Reshaping a nanobody's loops against a bacterial DNA-binding protein

The target was a small bacterial DNA-binding protein, or possibly one domain of it.

Target sequence: MANYSTKEFLRKIGVSESTLRRWLSENRIPQLNNVKRDWKGWRIWQDEHVEAVLEYKNRKWLSFKKKGEK

The binder was a nanobody with this starting sequence: DVQLVESGGGLVQPGGSLRLSCAASGRTSSILLMGWFRQAPGKEREFVVAIFRSVPLTDAVSLEGRFTISRDNAKNTVYLQINSLRPEDTAVYYCASALGVKGDHPFSDKDFDYWGQGTLVTVSS

Folding the sequences together gives this model.
Amino acid sequence: MANYSTKEFLRKIGVSESTLRRWLSENRIPQLNNVKRDWKGWRIWQDEHVEAVLEYKNRKWLSFKKKGEK
Amino acid sequence: DVQLVESGGGLVQPGGSLRLSCAASGRTSSILLMGWFRQAPGKEREFVVAIFRSVPLTDAVSLEGRFTISRDNAKNTVYLQINSLRPEDTAVYYCASALGVKGDHPFSDKDFDYWGQGTLVTVSS
Repeated sequence: MANYSTKEFLRKIGVSESTLRRWLSENRIPQLNNVKRDWKGWRIWQDEHVEAVLEYKNRKWLSFKKKGEK
Repeated sequence: DVQLVESGGGLVQPGGSLRLSCAASGRTSSILLMGWFRQAPGKEREFVVAIFRSVPLTDAVSLEGRFTISRDNAKNTVYLQINSLRPEDTAVYYCASALGVKGDHPFSDKDFDYWGQGTLVTVSS
């Protein structure tokens, strides 16, 4: 099971820290609410979180393409 | 140092089906995404579909249900099932892999790090 720091996570999902923070605050990807923290309080991201973000980005893209095709 | 090898292309009649395969070798543990692009003669290479683990990532064009991607992680192989083939599907199909997503959508060839040689699909008229 792969664990990622927030820096590694952002690099994999191709999203800025400010964008991720905004999406978290707006609860756009509820699957991220289960993220755990290590004993120092740092978030431990996993492949399931990468999967959730990529799925969300794809849904946003499909919604954008659908509007543009009208 | 990832190598991708496509297979399964060929000549088919309209309405037929093909299954393309792409086998990855080398440093495959670093691959995040695998996917397919295609390029028809005289046209730009275009995204078809990609997959992360079991989640397909698609462009709206492929939503007709004719293209299905799947992955066999044990073999580091992805498949593209193409059904109801049409003459406009004639193209060289390329397998590609990405180590990470670099933008809002992984639908540009600039987002993919490694490429296969391509396999030709010809749909007769």

The site was mostly helical, pairing the target's K12 region with a stretch from D47 to K65, where charged side chains surround the nonpolar V50, L54 and W61. The nanobody's CDR2 loop lay along that stretch, CDR3 reached from the target's K12 to W61, and CDR1 touched the same lysine. Numbering runs sequentially along each chain rather than following an antibody scheme.

Every structure and outcome here was computed, and none was measured in a lab. Each variant was built on the best design so far, called the parent.

The L33F/S54G variant was predicted to bind more weakly than its parent, the starting design. Binder L33 in CDR1 had only grazed the target's L54, and binder S54 in CDR2 had only grazed E51. The variant could not be placed reliably, so added bulk and a lost hydroxyl both remained possible causes.

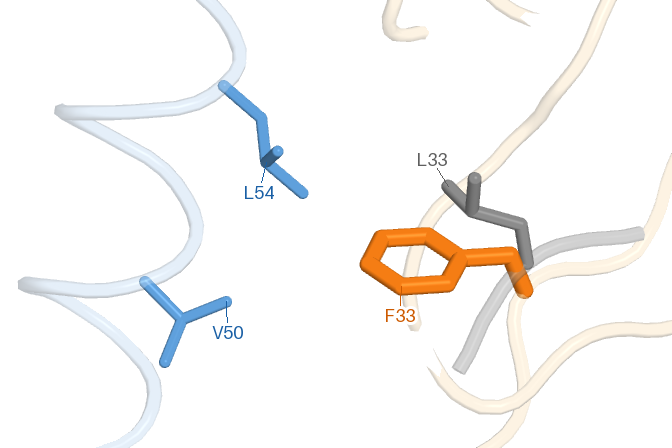
L33F beside target V50 and L54, with the old side chain gray, the new one orange and target residues blue. The close-ups each come from a single predicted structure, whose polar contacts are dashed; the text counts only contacts that most of the models share.

The G100V/H105D substitutions, both in CDR3, compromised predicted affinity. Binder G100 had sat at the edge of the target's K12, while H105 rested against the target's W61. No dependable complex emerged. Valine restricts a backbone that glycine leaves flexible, and aspartate is a poor partner for a tryptophan face, so either could have been responsible.

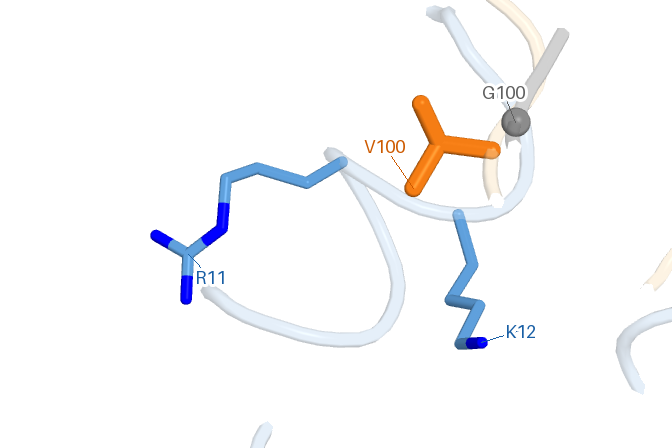
G100V near target R11 and K12.

The computed verdict on F107V was reduced binding. This CDR3 phenylalanine had hardly met the target's N58, yet with valine the binding mode became uncertain. So faint a contact did not explain the loss, and the ring may instead have supported the loop's shape.

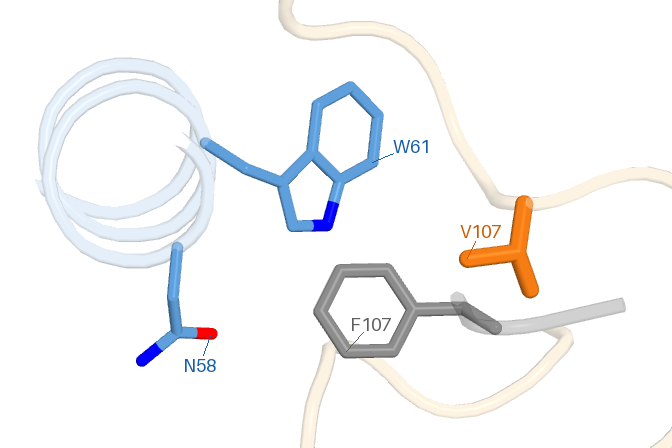
F107V near target N58 and W61.

Introducing S54T/P56S into CDR2 increased predicted affinity. Where the binder's serine had merely brushed the target's E51, threonine hydrogen-bonded to it through both backbone and side chain. Binder position 56 stayed marginal to the target's N58. Threonine's branch may have held its hydroxyl toward the carboxylate, although removing the proline could also have let the loop settle. This variant became the parent.

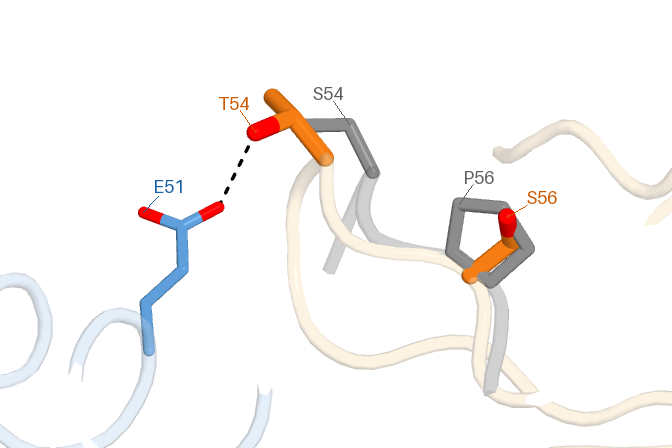
S54T and P56S, with target E51.

Compared with that parent, the binder carrying R53K showed essentially no change in predicted affinity. Both side chains at this CDR2 position lay against the target's D47 and E51, but the salt bridge moved from E51 to D47. Either positive residue seemed to suit this acidic patch, and the parent kept its arginine.

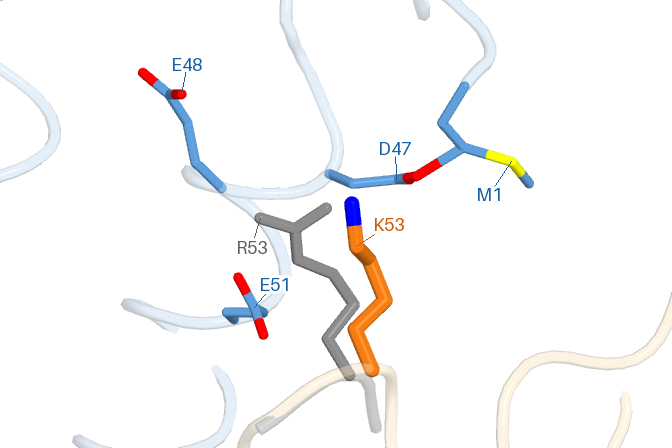
R53K among target M1, D47, E48 and E51.

With F52I/F107Y, modelled binding was greatly diminished. Binder F52 in CDR2 had covered the target's D47, V50, E51 and L54, whereas binder F107 was peripheral to N58. The variant had no convincing placement. Isoleucine probably could not replace the broad ring, but the hydroxyl added at 107 may have hurt too.

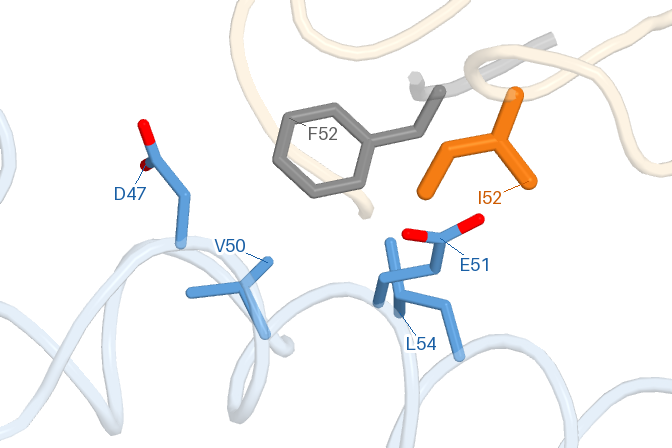
F52I against target D47, V50, E51 and L54.

Against the parent, the R53I/T54V variant was predicted to bind far more weakly. Binder R53 had formed a salt bridge with the target's E51, and T54 had hydrogen-bonded to the same glutamate. The new geometry was unresolved, but two nonpolar side chains would plausibly leave that carboxylate short of partners.

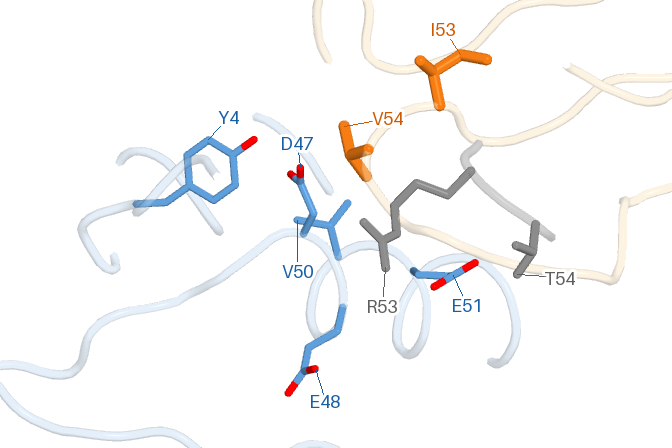
R53I and T54V laid onto the parent's pose, near target Y4, D47, E48, V50 and E51.

The T54M/T58M substitutions in CDR2 lowered predicted affinity. Besides the bonds from binder T54 to the target's E51, the parent had a backbone hydrogen bond from binder T58 to the target's N58. The variant found no trustworthy fit. Methionine lacks a hydroxyl and needs more room, which might have mattered at either position.

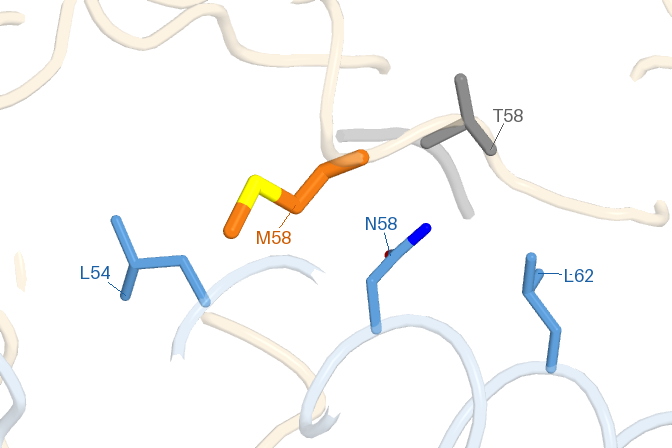
T58M near target L54, N58 and L62.

For V55N, the computed verdict was sharply reduced binding. This CDR2 valine had nestled against the target's E51 and E55, and asparagine left the complex poorly defined. Glutamates have nonpolar stems beneath their charged tips, and a compact hydrophobic residue may have suited those better than an amide did.

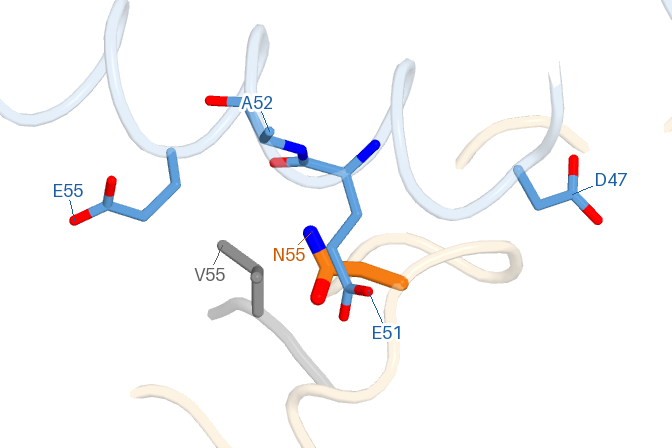
V55N laid onto the parent's pose, near target D47, E51, A52 and E55.

Introducing S56N/L57D greatly decreased predicted affinity. Binder S56 had only skirted the target's N58, but binder L57 had leaned on both L54 and N58 of the target. No reliable arrangement was found. Placing a charge against the target's leucine seemed the likelier problem, though neither substitution was tested alone.

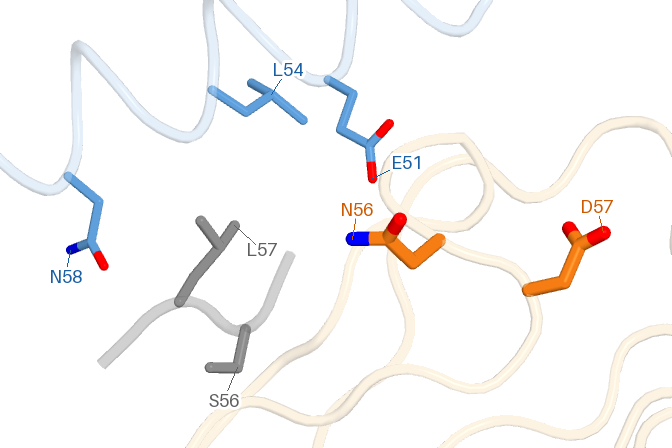
L57D and S56N laid onto the parent's pose, near target E51, L54 and N58.

Relative to the parent, the binder carrying H105F showed a gain in predicted affinity. Histidine had contacted the target's W61, while phenylalanine also reached K57 and N58 and made a backbone hydrogen bond to W61. The larger, less polar ring probably filled this part of the helix better.

Elsewhere, binder D104 gained a salt bridge to the target's K57, and binder R53 reached E48. Binder F52 lost touch with the target's D47, and binder V101 gave up its backbone bond to K12. H105F was carried forward into the new parent.

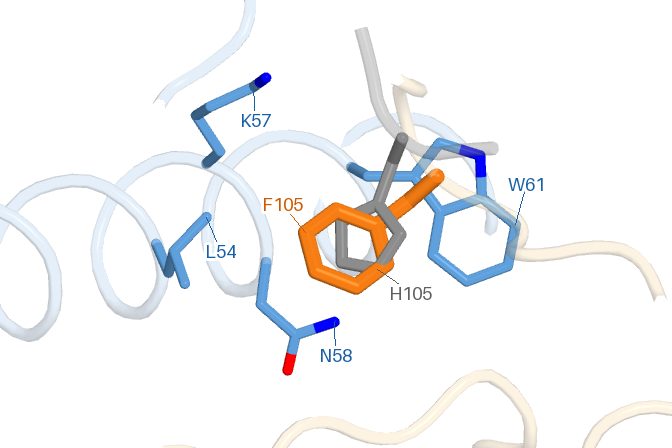
H105F beside target L54, K57, N58 and W61.

With F105P, modelled binding fell steeply. Proline still touched the target's K57 and W61, but lost N58 and the backbone hydrogen bond to W61. Binder F52 and V101 recovered their earlier contacts, while binder R53 lost the target's E48 and binder V55 lost a backbone bond to E51. Proline's small ring and constrained backbone were probably a poor replacement for an aromatic face.

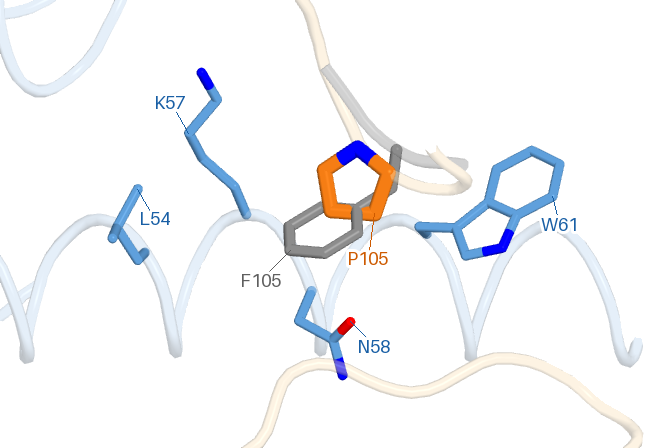
F105P beside target L54, K57, N58 and W61.

The T58S/P106R variant was predicted to bind much more weakly than the parent. Serine at binder position 58 kept the backbone bond to the target's N58 but lost threonine's contact with L62. In CDR3, arginine met the target's W61 as proline had. Some contacts appeared elsewhere, but the salt bridge from binder D104 to the target's K57 disappeared, as did binder V55's backbone bond to E51. Losing proline's rigidity may have contributed, though the contacts did not single out a cause.

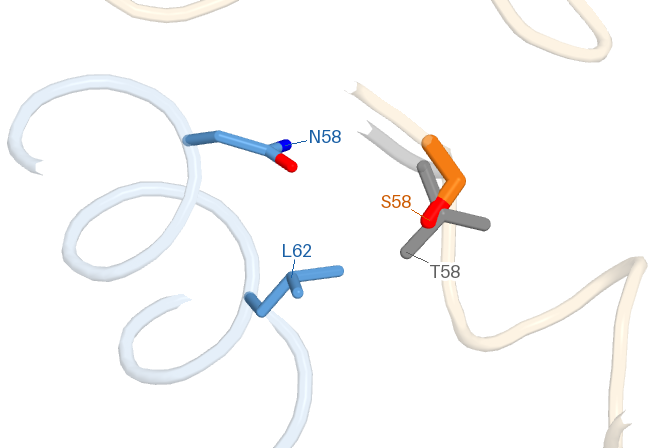
T58S near target N58 and L62.

The P106W substitution severely compromised predicted affinity. The binder's proline had sat against the target's W61, and with tryptophan there the nanobody could not be positioned with confidence. Taken with the arginine variant, this suggested that the loop needed a compact, rigid residue here.

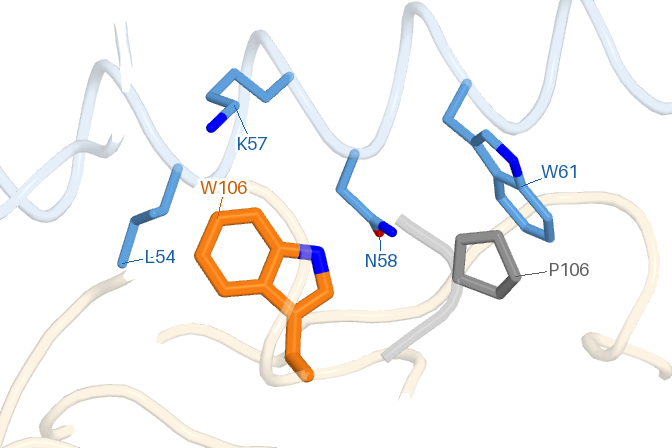
P106W laid onto the parent's pose, near target L54, K57, N58 and W61.

The computed verdict on F52Y/L99W was greatly improved binding. Tyrosine at binder position 52 kept phenylalanine's contacts with the target's V50, E51 and L54, and added both close contact and hydrogen bonds with K12 and D47. In CDR3, L99 had scarcely reached the target's K12, but tryptophan spread across E8, R11 and K12 and made a backbone hydrogen bond to that lysine.

Binder I31 and V101 also gained backbone bonds to the target's K12, and I31 met D47. The hydroxyl appeared to link the two parts of the site while the indole covered the long stems of charged residues. Their separate contributions were unknown, and both passed into the new parent.

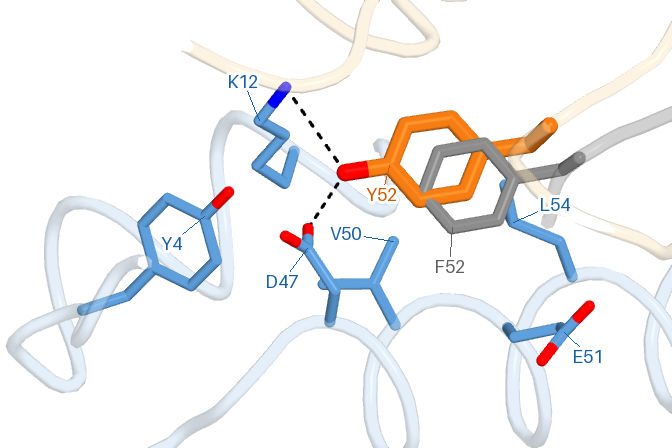
F52Y among target Y4, K12, D47, V50, E51 and L54.

Introducing G103T/D104E into CDR3 caused a large drop in predicted affinity. Threonine kept glycine's backbone bond to the target's K57, added hydrogen bonds to K57 and the I13 backbone, and touched L54 and K57. Binder position 104 remained on the fringe of K57, and binder V101 lost contact with the target's I13. The contacts did not account for so large a drop, though replacing glycine may have strained the turn.

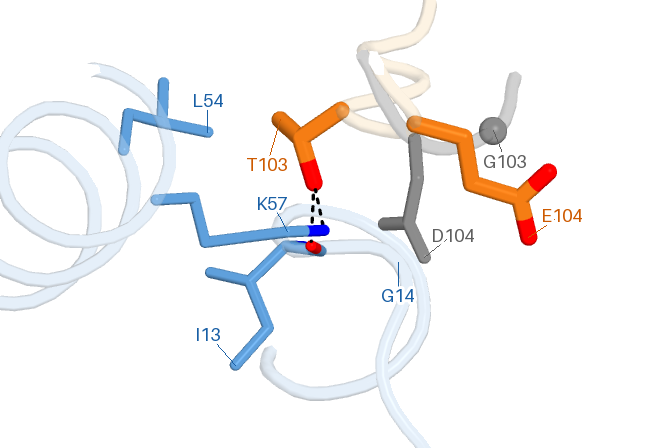
G103T and D104E, with the parent laid onto the new pose, near target I13, G14, L54 and K57.

Compared with the parent, the binder carrying L57S/D104Y showed a large loss of predicted affinity. Binder L57 had covered the target's L54 and N58, while binder D104 lay just within reach of K57. No credible complex resulted. Serine would shrink the nonpolar cover, and tyrosine would replace a negative charge near a lysine with bulk, so either could have mattered.

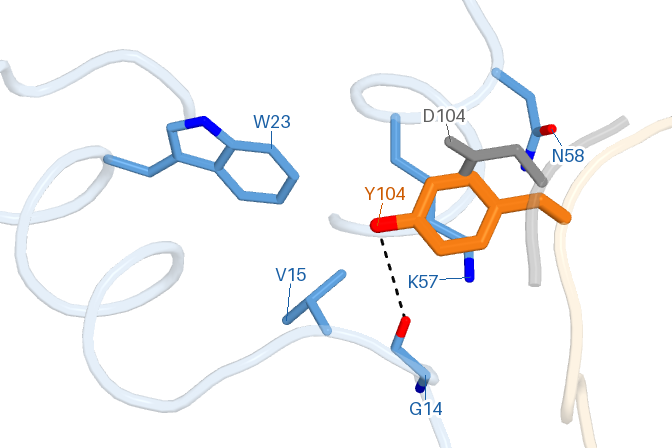
D104Y near target G14, V15, W23, K57 and N58.

With T54D/L57W, modelled binding was strongly diminished. Binder T54 had hydrogen-bonded to the target's E51, and binder L57 had fitted against the target's L54 and N58. The variant's orientation stayed uncertain. Aspartate would be expected to repel the glutamate, and tryptophan may have been too large for the leucine's place.

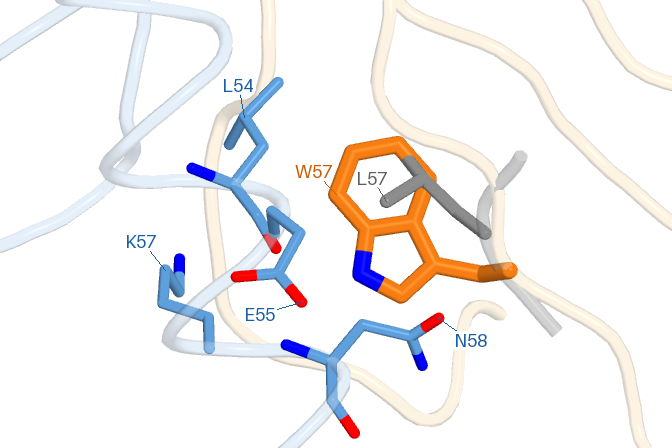
L57W laid onto the parent's pose, near target L54, E55, K57 and N58.

The best design overall combined F52Y/S54T/P56S/H105F/L99W. It was predicted to bind far better than the starting nanobody, with a confidently modelled interface.

Final sequence: DVQLVESGGGLVQPGGSLRLSCAASGRTSSILLMGWFRQAPGKEREFVVAIYRTVSLTDAVSLEGRFTISRDNAKNTVYLQINSLRPEDTAVYYCASAWGVKGDFPFSDKDFDYWGQGTLVTVSS

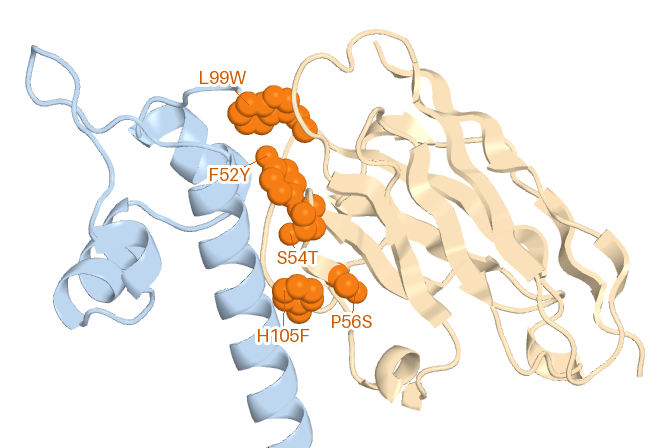
The final complex, with the target pale blue, the binder pale orange and side chains that differ from the start as orange spheres.

For this target, the predictions favored aromatic side chains at three binder positions: tyrosine at 52 spanning the target's K12, D47 and L54, tryptophan at 99 over E8, R11 and K12, and phenylalanine at 105 beside K57 and W61. The first two were supported only as a pair. Around the target's E51, they favored a positive residue at binder position 53, threonine at 54 (introduced with serine at 56) and a small hydrophobe at 55. Binder L57 and P106 supplied further nonpolar contact, while backbone bonds from binder I31, T58, V101 and G103 completed the interface.

The predictions argued against asparagine at binder position 55, valine at 107, proline at 105 and tryptophan at 106. Paired substitutions gave less direct warnings against removing the ring at 52, putting nonpolar or acidic residues at 53 or 54, replacing L57, or altering G103 and D104. Overall, they favored rings on the target's exposed nonpolar surfaces, hydrogen-bond donors facing its acidic patch, and caution with residues likely to hold CDR3 in shape.